Designing an antibody Fv against a Verticillium cupin protein

The target was a cupin type-1 domain-containing protein from Verticillium.

Target sequence: MEPAPTPPPSADAQHYPKHFPNMLKSYRPSDHDAFRRVLWTGLHSQLTTITVPEGGNMVEDIQSADQTITITTGSALAQVGSRNSPRQQALRAGDMLTVPAGAPCELVNTGPMPLGVLLVTSW

Starting Fv, numbered sequentially along each chain: VH: QVQLVQSGAEVKKPGASVKVSCKASGYTFTKYYIEWVRQAPRQGLEWMGEITPLDGSTRLNQKFKDRVTMTRDTSTSTVYMELSSLRSEDTAVYYCARSSLILELAYWGQGTLVTVSS VL: DIVMTQTPLSLSVTPGQPASISCRSSQSLVNSDGYNSLYWYLHKPGQPPQLLIYEASKRFSGVPDRFSGSGSGTDFTLKISRVEAEDVGVYYCMQGWEDPDTFGGGTKVEIK

In silico complex, binder last:
């Protein structure tokens, strides 16, 4: 693992596992949710919720970390990698997308409601 | 809220250079591309090139070859476009615009009129 | 360079009536996944250009649903189902398939 500067783990993350019951059904983003919220930080990974408003996007380009993106609600158009040979993928609730470290990635919310995303960053 | 604010209008003589600034706010400066597009009077839009603010690399329209230089200052979230050896046909409004992988030229600056006259 | 050809050069439209603008590229703009690197912009008087449609058919944030894009490959269309006074300006298509990005010549839309 190329050591990204790991964020310091929280005291809670170092001592106890944290349970998030039924996130795929229970996480329903709204216009009032913060765009990005860190739920848990471990020694080698971080779990984040992302809420992309209607018409919005998210861009992830983390040089030292892999990313696992799970759509909880809504639909998105995703692009991973080079602009010169773009590979695009439509995503909907329940879909997952992996993004290797260093690959640029964008998701655009293509639906009428906020897009819900669970992001795991691994280093 | 994404905002691109450009420097003010310029009047130049043929053979001079002009440097237009584009200050970005409301987003993470290094996550998006900045491109430059110009419009000469009664003409359409013409792409000049793109800078990647994270590393400063550029992709330039071959038409402008060695006359255009694009740079950035990450500490001020500002991109610069310099066009040298100006000619009367370079009279135009110069726009900066922000692009992502999917959303090209999605947010535009207000434009900078550059007039080249003898 | 990819040549983008727009027709018509201008439109005079009665408010509330539809408008249609054509854009043709000299090369195919569709990738192996079926997505087109084709964009539509509106340049209103006194404002910078604004993005309307990306990927040939998808509306950008805040763009009213009376705007729709269609087409694939080399032939593309922007439609306005009911033209309003705020829609006045010059419409441009643009290809992002290869450098340099190139724009169509523009279509001026006016209210008559």
């Amino acid at each position: 693992m190329e050591p990204a500067p790991t964020p310091p783990p929280s005291a809670d993350a170092q001592h106890y596992p944290k349970h998030f019951p039924n996130m795929l059904k229970s996480y329903r983003p709204s216009d009032h949710d913060a765009f990005r919220r860190v739920l848990w930080t471990g020694l080698h990974s971080q779990l984040t919720t992302i809420t992309v408003p209607e018409g919005g996007n998210m861009v992830e380009d983390i040089q030292s970390a892999d990313q696992t993106i799970t759509i909880t609600t809504g639909s998105a158009l995703a692009q991973v990698g080079s602009r010169n040979s773009p590979r695009q993928q439509a995503l909907r609730a329940g879909d997952m997308l992996t993004v290797p470290a260093g690959a640029p990635c964008e998701l655009v919310n293509t639906g009428p409601m906020p897009l819900g995303v669970l992001l795991v960053t691994s280093w | 809220q994404v905002q691109l604010v450009q420097s003010g209008a310029e009047v130049k003589k043929p053979g001079a250079s002009v440097k237009v600034s584009c200050k970005a706010s409301g987003y993470t400066f290094t996550k998006y591309y900045i491109e430059w597009v110009r419009q000469a009077p009664r003409q359409g839009l013409e792409w000049m090139g793109e800078i990647t603010p994270l590393d400063g690399s550029t992709r330039l329209n071959q038409k402008f070859k060695d006359r255009v230089t694009m740079t950035r200052d990450t500490s001020t979230s500002t991109v610069y476009m310099e066009l040298s050896s100006l000619r009367s046909e370079d009279t135009a409004v110069y726009y900066c615009a922000r692009s992502s992988l999917i959303l090209e030229l999605a947010y535009w600056g207000q434009g900078t009129l550059v007039t080249v006259s003898s | 360079d990819i040549v983008m050809t727009q027709t018509p050069l201008s439109l005079s439209v009665t408010p509330g009536q539809p408008a249609s603008i054509s854009c043709r590229s000299s090369q195919s703009l569709v990738n192996s996944d079926g997505y087109n690197s084709l964009y539509w912009y509106l340049h209103k008087p006194g404002q910078p250009p604004q993005l309307l449609i990306y990927e040939a058919s998808k509306r950008f944030s805040g763009v009213p649903d009376r705007f729709s894009g269609s087409g694939s490959g080399t032939d593309f269309t922007l439609k306005i189902s009911r033209v309003e006074a705020e829609d006045v300006g010059v419409y441009y298509c643009m290809q992002g398939w290869e450098d340099p990005d190139t724009f169509g010549g523009g279509t001026k839309v006016e209210i008559k």

All structures and binding changes described here came from computational prediction, and none was measured.

The first variant, VL S32K, outperformed the starting design in silico. Neither serine nor lysine held a steady target contact at this CDR-L1 position, and elsewhere VH Glu104 lost its salt bridge to target Arg83, so the contacts did not explain the gain. The variant became the baseline, the best design so far and the one on which further edits were made.

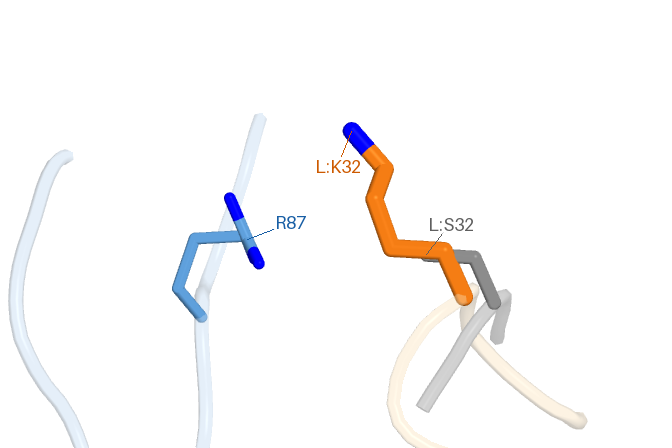
VL S32K is shown with target Arg87, with the old side chain in gray, the new one in orange and the target in blue. In every panel, a dashed line is a polar contact in that particular model; the text follows the consensus of the predictions, so the two can differ.

VH S100D, in CDR-H3, was predicted to be very harmful and was not kept. Ser100 had formed a hydrogen bond to target Glu106, whereas the aspartate variant could not be placed reliably on the target. Replacing a hydroxyl with a carboxylate probably turned that hydrogen bond into repulsion between two acids.

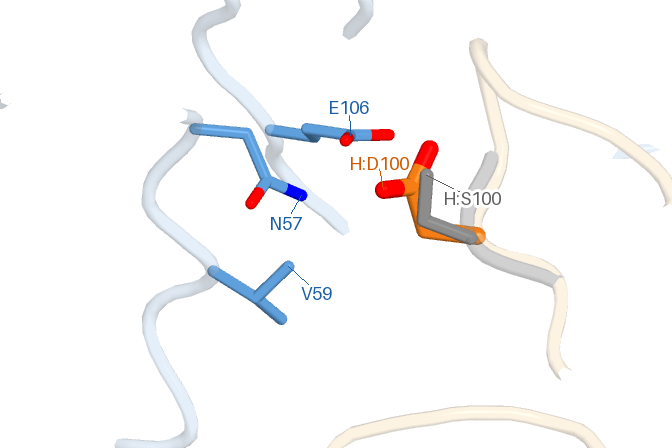
VH S100D is laid onto the baseline pose beside target Asn57, Val59 and Glu106.

VL Y35F was predicted to be helpful and joined the baseline. In CDR-L1, Tyr35 had rested against target Leu77 and Gln88 and made a hydrogen bond to the backbone of target Ala90. Phenylalanine gave up that bond but preserved the packing, while VL Asp33 gained contact with target Arg87. The ring seemed to be the useful part, and the hydroxyl may not have repaid the cost of removing it from water.

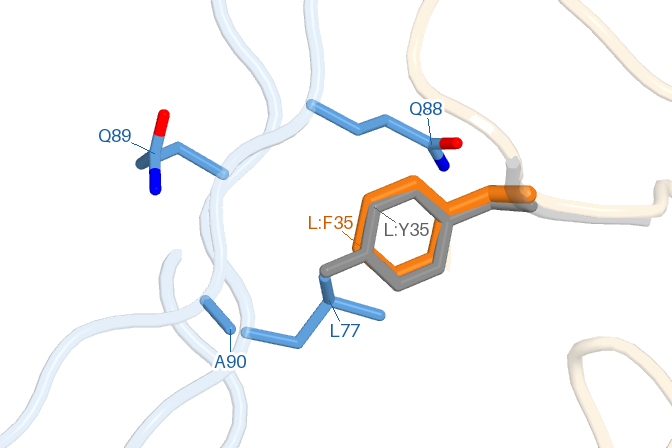
VL Y35F is shown with target Leu77, Gln88, Gln89 and Ala90.

With VH K31Y, the Fv was expected to be a much weaker binder. Lys31 in CDR-H1 had made a hydrogen bond to the backbone of target Val59, and tyrosine left no dependable model of the complex. A rigid ring may have fitted poorly where a flexible chain had served. Lysine stayed.

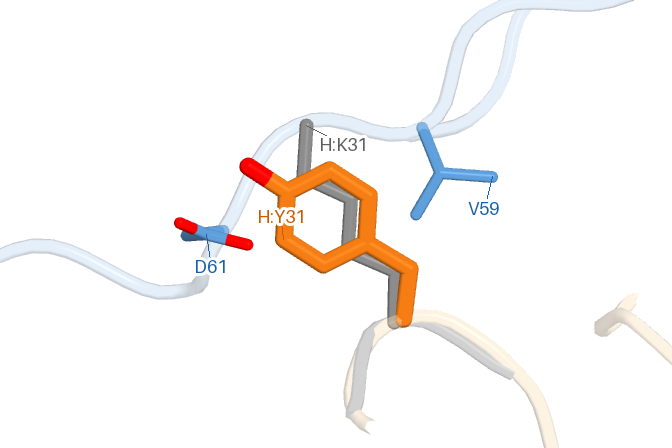
VH K31Y is superimposed on the baseline pose with target Val59 and Asp61.

VH E35D was predicted to be harmless but brought no advantage, and it was not adopted. Although Glu35 in CDR-H1 had formed a salt bridge with target Arg83 in the starting design, it had no stable target contact in the current baseline. Neither did the shorter aspartate, and a new contact between VL Glu55 and target Leu77 made no evident difference.

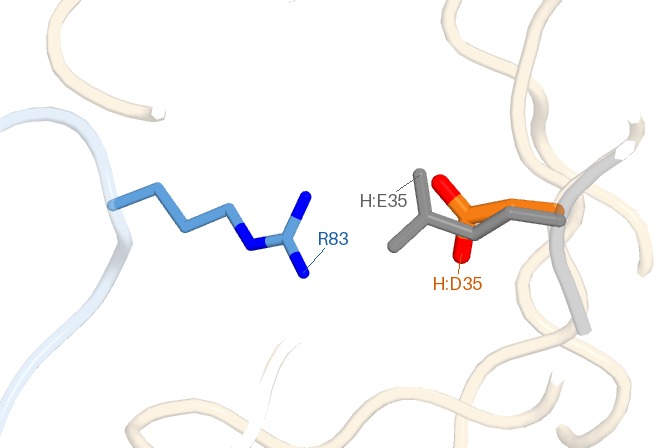
VH E35D is shown with target Arg83.

VL F35W greatly underperformed the baseline in silico, so Phe35 remained. Tryptophan still lay against target Leu77 and Gln88, but VL Asp33 lost its packing against target Arg87, and VL Lys58 came away from target Leu77 and Thr110. The larger ring apparently held its place at its neighbours' expense.

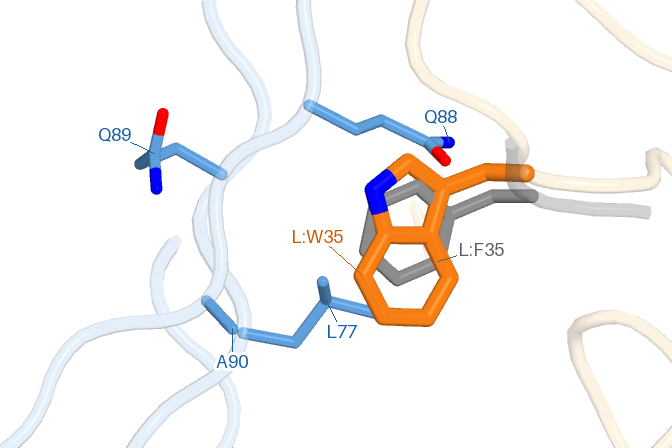
VL F35W appears with target Leu77, Gln88, Gln89 and Ala90.

VL N31D, also in CDR-L1, was predicted to be severely damaging and was set aside. Asn31 had made a hydrogen bond to target Gln88, while aspartate found no lasting partner. VL Asp33 also lost its packing and salt bridge with target Arg87 and its hydrogen bond to the backbone of target Gln88. A salt bridge from VH Glu35 to target Arg83 and contact between VL Glu55 and target Leu77 did not compensate. Exchanging a hydrogen bond donor for a second acid near VL Asp33 probably unsettled the loop.

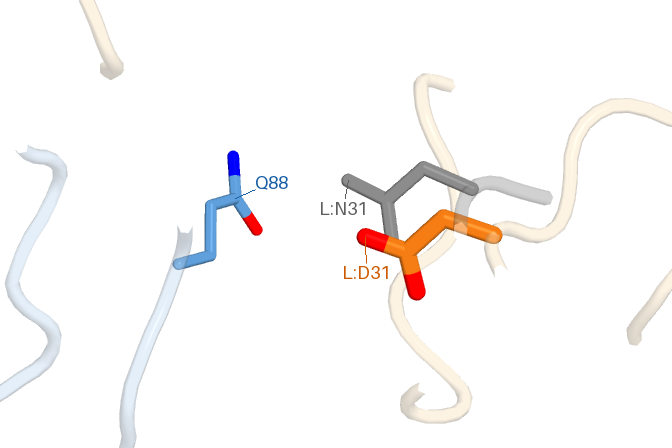
VL N31D is shown with target Gln88.

The VL F35L variant was expected to be a weaker binder, leaving the baseline unchanged. Leucine touched target Leu77 and Gln88, as phenylalanine had, and also Gln89, while VH Glu35, Arg59 and Glu104 gained interactions with target Arg83. However, VL Asn31 lost its hydrogen bond to target Gln88, and VL Asp33 lost its packing and salt bridge with target Arg87. A flat phenyl ring may have supported CDR-L1 better than a branched chain did.

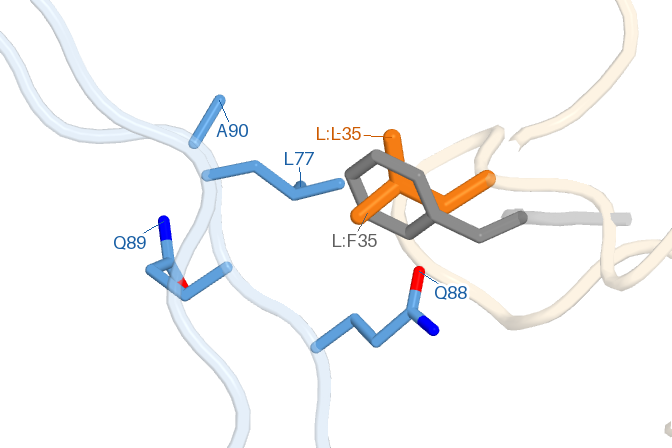
VL F35L is drawn with target Leu77, Gln88, Gln89 and Ala90.

VH S100E underperformed by a wide margin in silico and was dropped. It removed the hydroxyl that bonded to target Glu106, and no trustworthy binding arrangement emerged. Since acids of both lengths fared alike, repulsion from that glutamate was a plausible cause, although both were also larger than serine and may have been crowded.

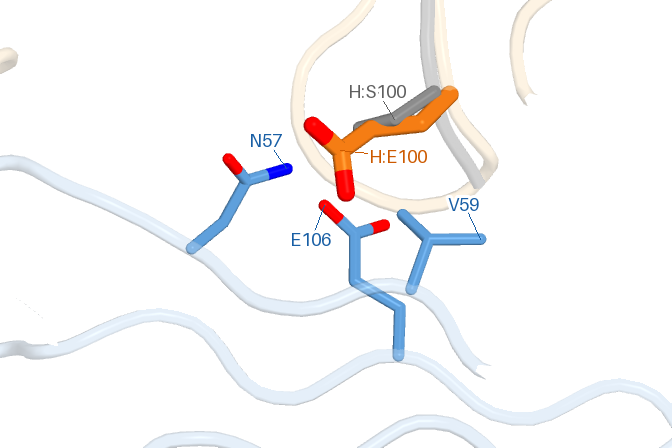
VH S100E is laid onto the baseline pose with target Asn57, Val59 and Glu106.

VH I102V was predicted to be highly damaging, and isoleucine was retained. Ile102 in CDR-H3 had covered target Leu77, Ala78, Gln79, Glu106 and Val108, all on strands. Valine kept the backbone hydrogen bond to target Glu106 but no longer reached Leu77 or Ala78. Next to it, VH Leu101 lost its packing against target Pro104, Cys105 and Glu106, and a new hydrogen bond from VL Ser61 to the backbone of target Glu54 did not offset this. A single extra carbon thus appeared to help seat this stretch of CDR-H3.

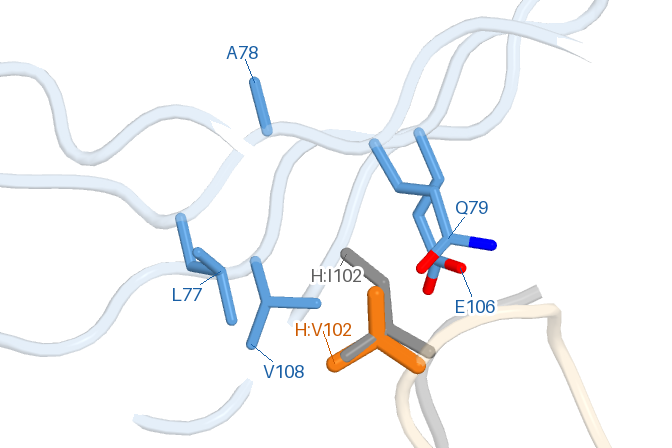
VH I102V is shown with target Leu77, Ala78, Gln79, Glu106 and Val108.

VL K58Y was predicted to be advantageous and was carried forward. Like lysine, tyrosine at this CDR-L2 position lay against target Leu77 and Thr110, but now VL Tyr54 and Glu55 also met target Leu77. An uncharged ring probably suited the leucine better than a charged chain and let the neighbouring residues close around it.

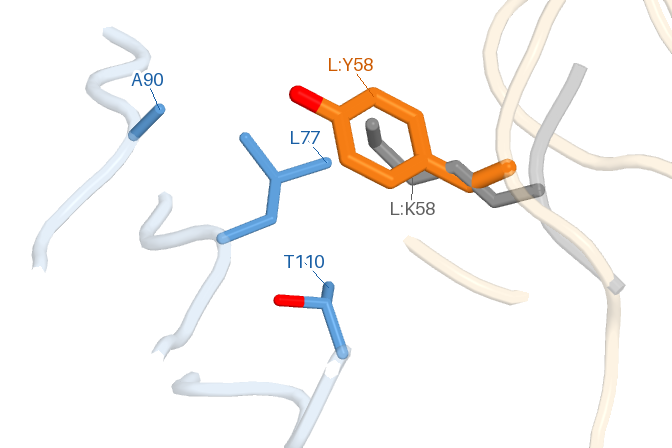
VL K58Y appears with target Leu77, Ala90 and Thr110.

The Fv carrying VH L103D was expected to be a far weaker binder and was discarded. Leu103 in CDR-H3 had sat against target Asn57 and Val108, whereas with aspartate the position of the Fv was uncertain. The edit likely took away nonpolar packing while bringing a negative charge close to target Glu106.

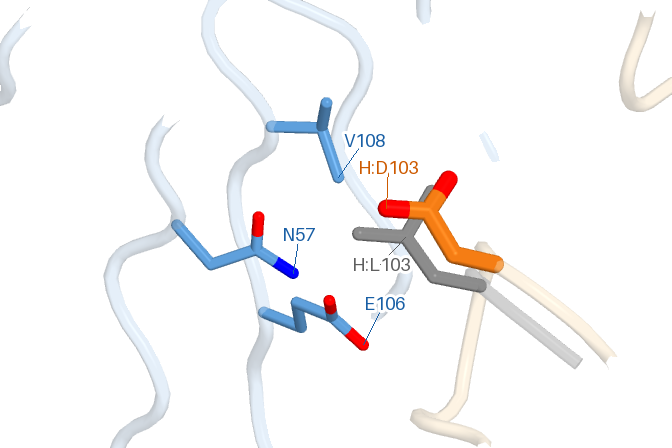
VH L103D is superimposed on the baseline pose with target Asn57, Glu106 and Val108.

VL F35V was predicted to be harmful and was not kept. In the current baseline, Phe35 touched target Leu77, Gln88 and Gln89, of which valine reached only Gln88. VL Asn31 also lost its hydrogen bond to target Gln88, and VL Tyr54 parted from target Leu77. Valine seemed too short to fill the site.

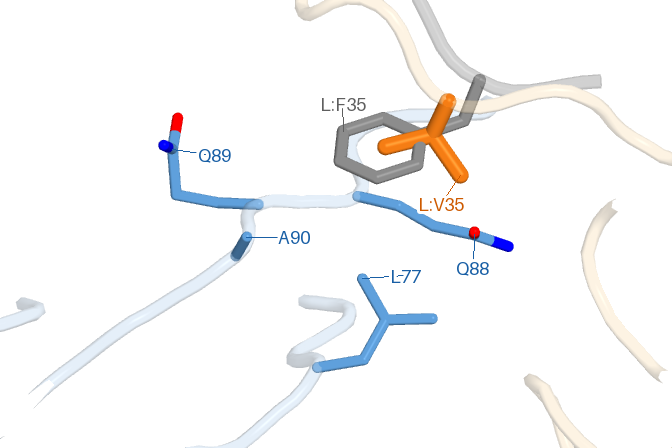
VL F35V is shown with target Leu77, Gln88, Gln89 and Ala90.

VH L54K performed about as well as the baseline in silico, and leucine stayed. Leu54 in CDR-H2 had no consistent target contact, while lysine formed a salt bridge with Asp61 on a target loop. Such a pair may have added little because water already stabilizes exposed charges well.

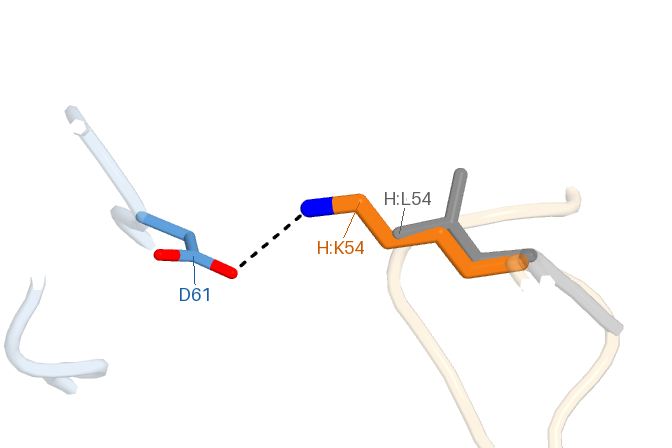
VH L54K is drawn with target Asp61.

VL S61N was predicted to be tolerated, without benefit, and was not adopted. Both serine and asparagine at this CDR-L2 position rested against Gly55 in a target loop, and the larger amide found no additional partner.

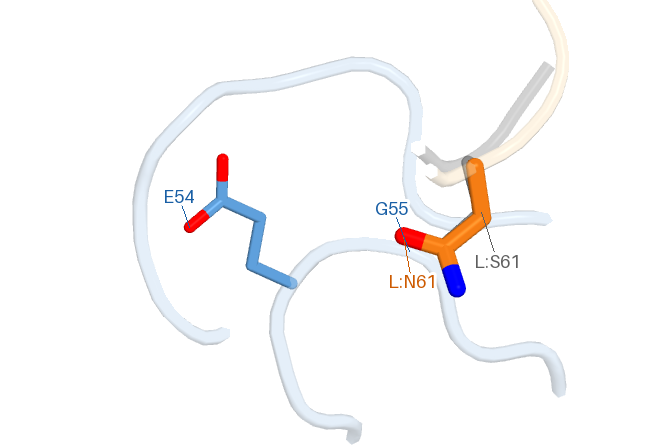
VL S61N is shown with target Glu54 and Gly55.

VH E50Y, in CDR-H2, was predicted to be neutral, so the baseline stood. Glu50 had formed a salt bridge with target Arg83, which tyrosine only grazed. Meanwhile VH Arg59 was no longer close to the like charge of target Arg83 and gained a hydrogen bond to target Asn84. These changes may have roughly cancelled.

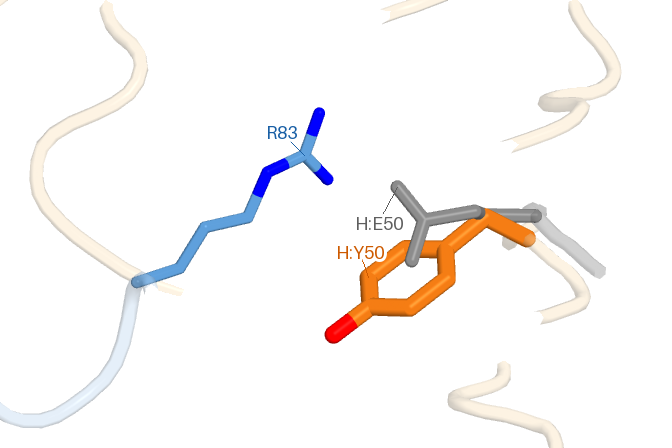
VH E50Y appears with target Arg83.

The best design overall carried VL S32K+Y35F+K58Y with an unchanged VH. It was expected to be a much stronger binder than the starting Fv, and its interface was modelled with confidence.

Final sequence: VH: QVQLVQSGAEVKKPGASVKVSCKASGYTFTKYYIEWVRQAPRQGLEWMGEITPLDGSTRLNQKFKDRVTMTRDTSTSTVYMELSSLRSEDTAVYYCARSSLILELAYWGQGTLVTVSS VL: DIVMTQTPLSLSVTPGQPASISCRSSQSLVNKDGFNSLYWYLHKPGQPPQLLIYEASYRFSGVPDRFSGSGSGTDFTLKISRVEAEDVGVYYCMQGWEDPDTFGGGTKVEIK

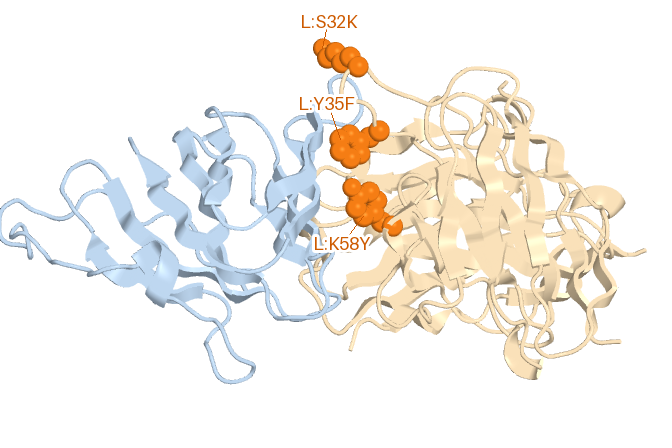
The whole final complex is shown with the target in pale blue, the Fv in pale orange and the side chains of VL S32K+Y35F+K58Y as orange spheres.

Taken together, the predictions favored nonpolar packing on the target strands around Leu77 and Val108, bordered by specific polar contacts. In CDR-H3, this meant a small hydrogen bond donor at VH Ser100 facing target Glu106, followed by hydrophobic VH Leu101, Ile102 and Leu103, the first two also bonding to that glutamate through their backbones. Around target Leu77, VL position 35 did best with phenylalanine, ahead of tyrosine, tryptophan, leucine and valine, and VL position 58 preferred tyrosine to lysine. VL Asn31 and Asp33 supplied the amide and acid that engaged target Gln88 and Arg87. Lysine was favored at VH position 31, beside target Val59, and for unclear reasons at VL position 32, where it ended up against target Arg87 despite their like charges.

The predictions argued against acids at VH positions 100 and 103 or VL position 31, a shorter side chain at VH position 102, and tyrosine at VH position 31. The edits tried at VH positions 35, 50 and 54 and VL position 61 made little difference, which suggested that a close fit of CDR-H3 and CDR-L1 mattered more to this target than salt bridges to its Asp61 or Arg83.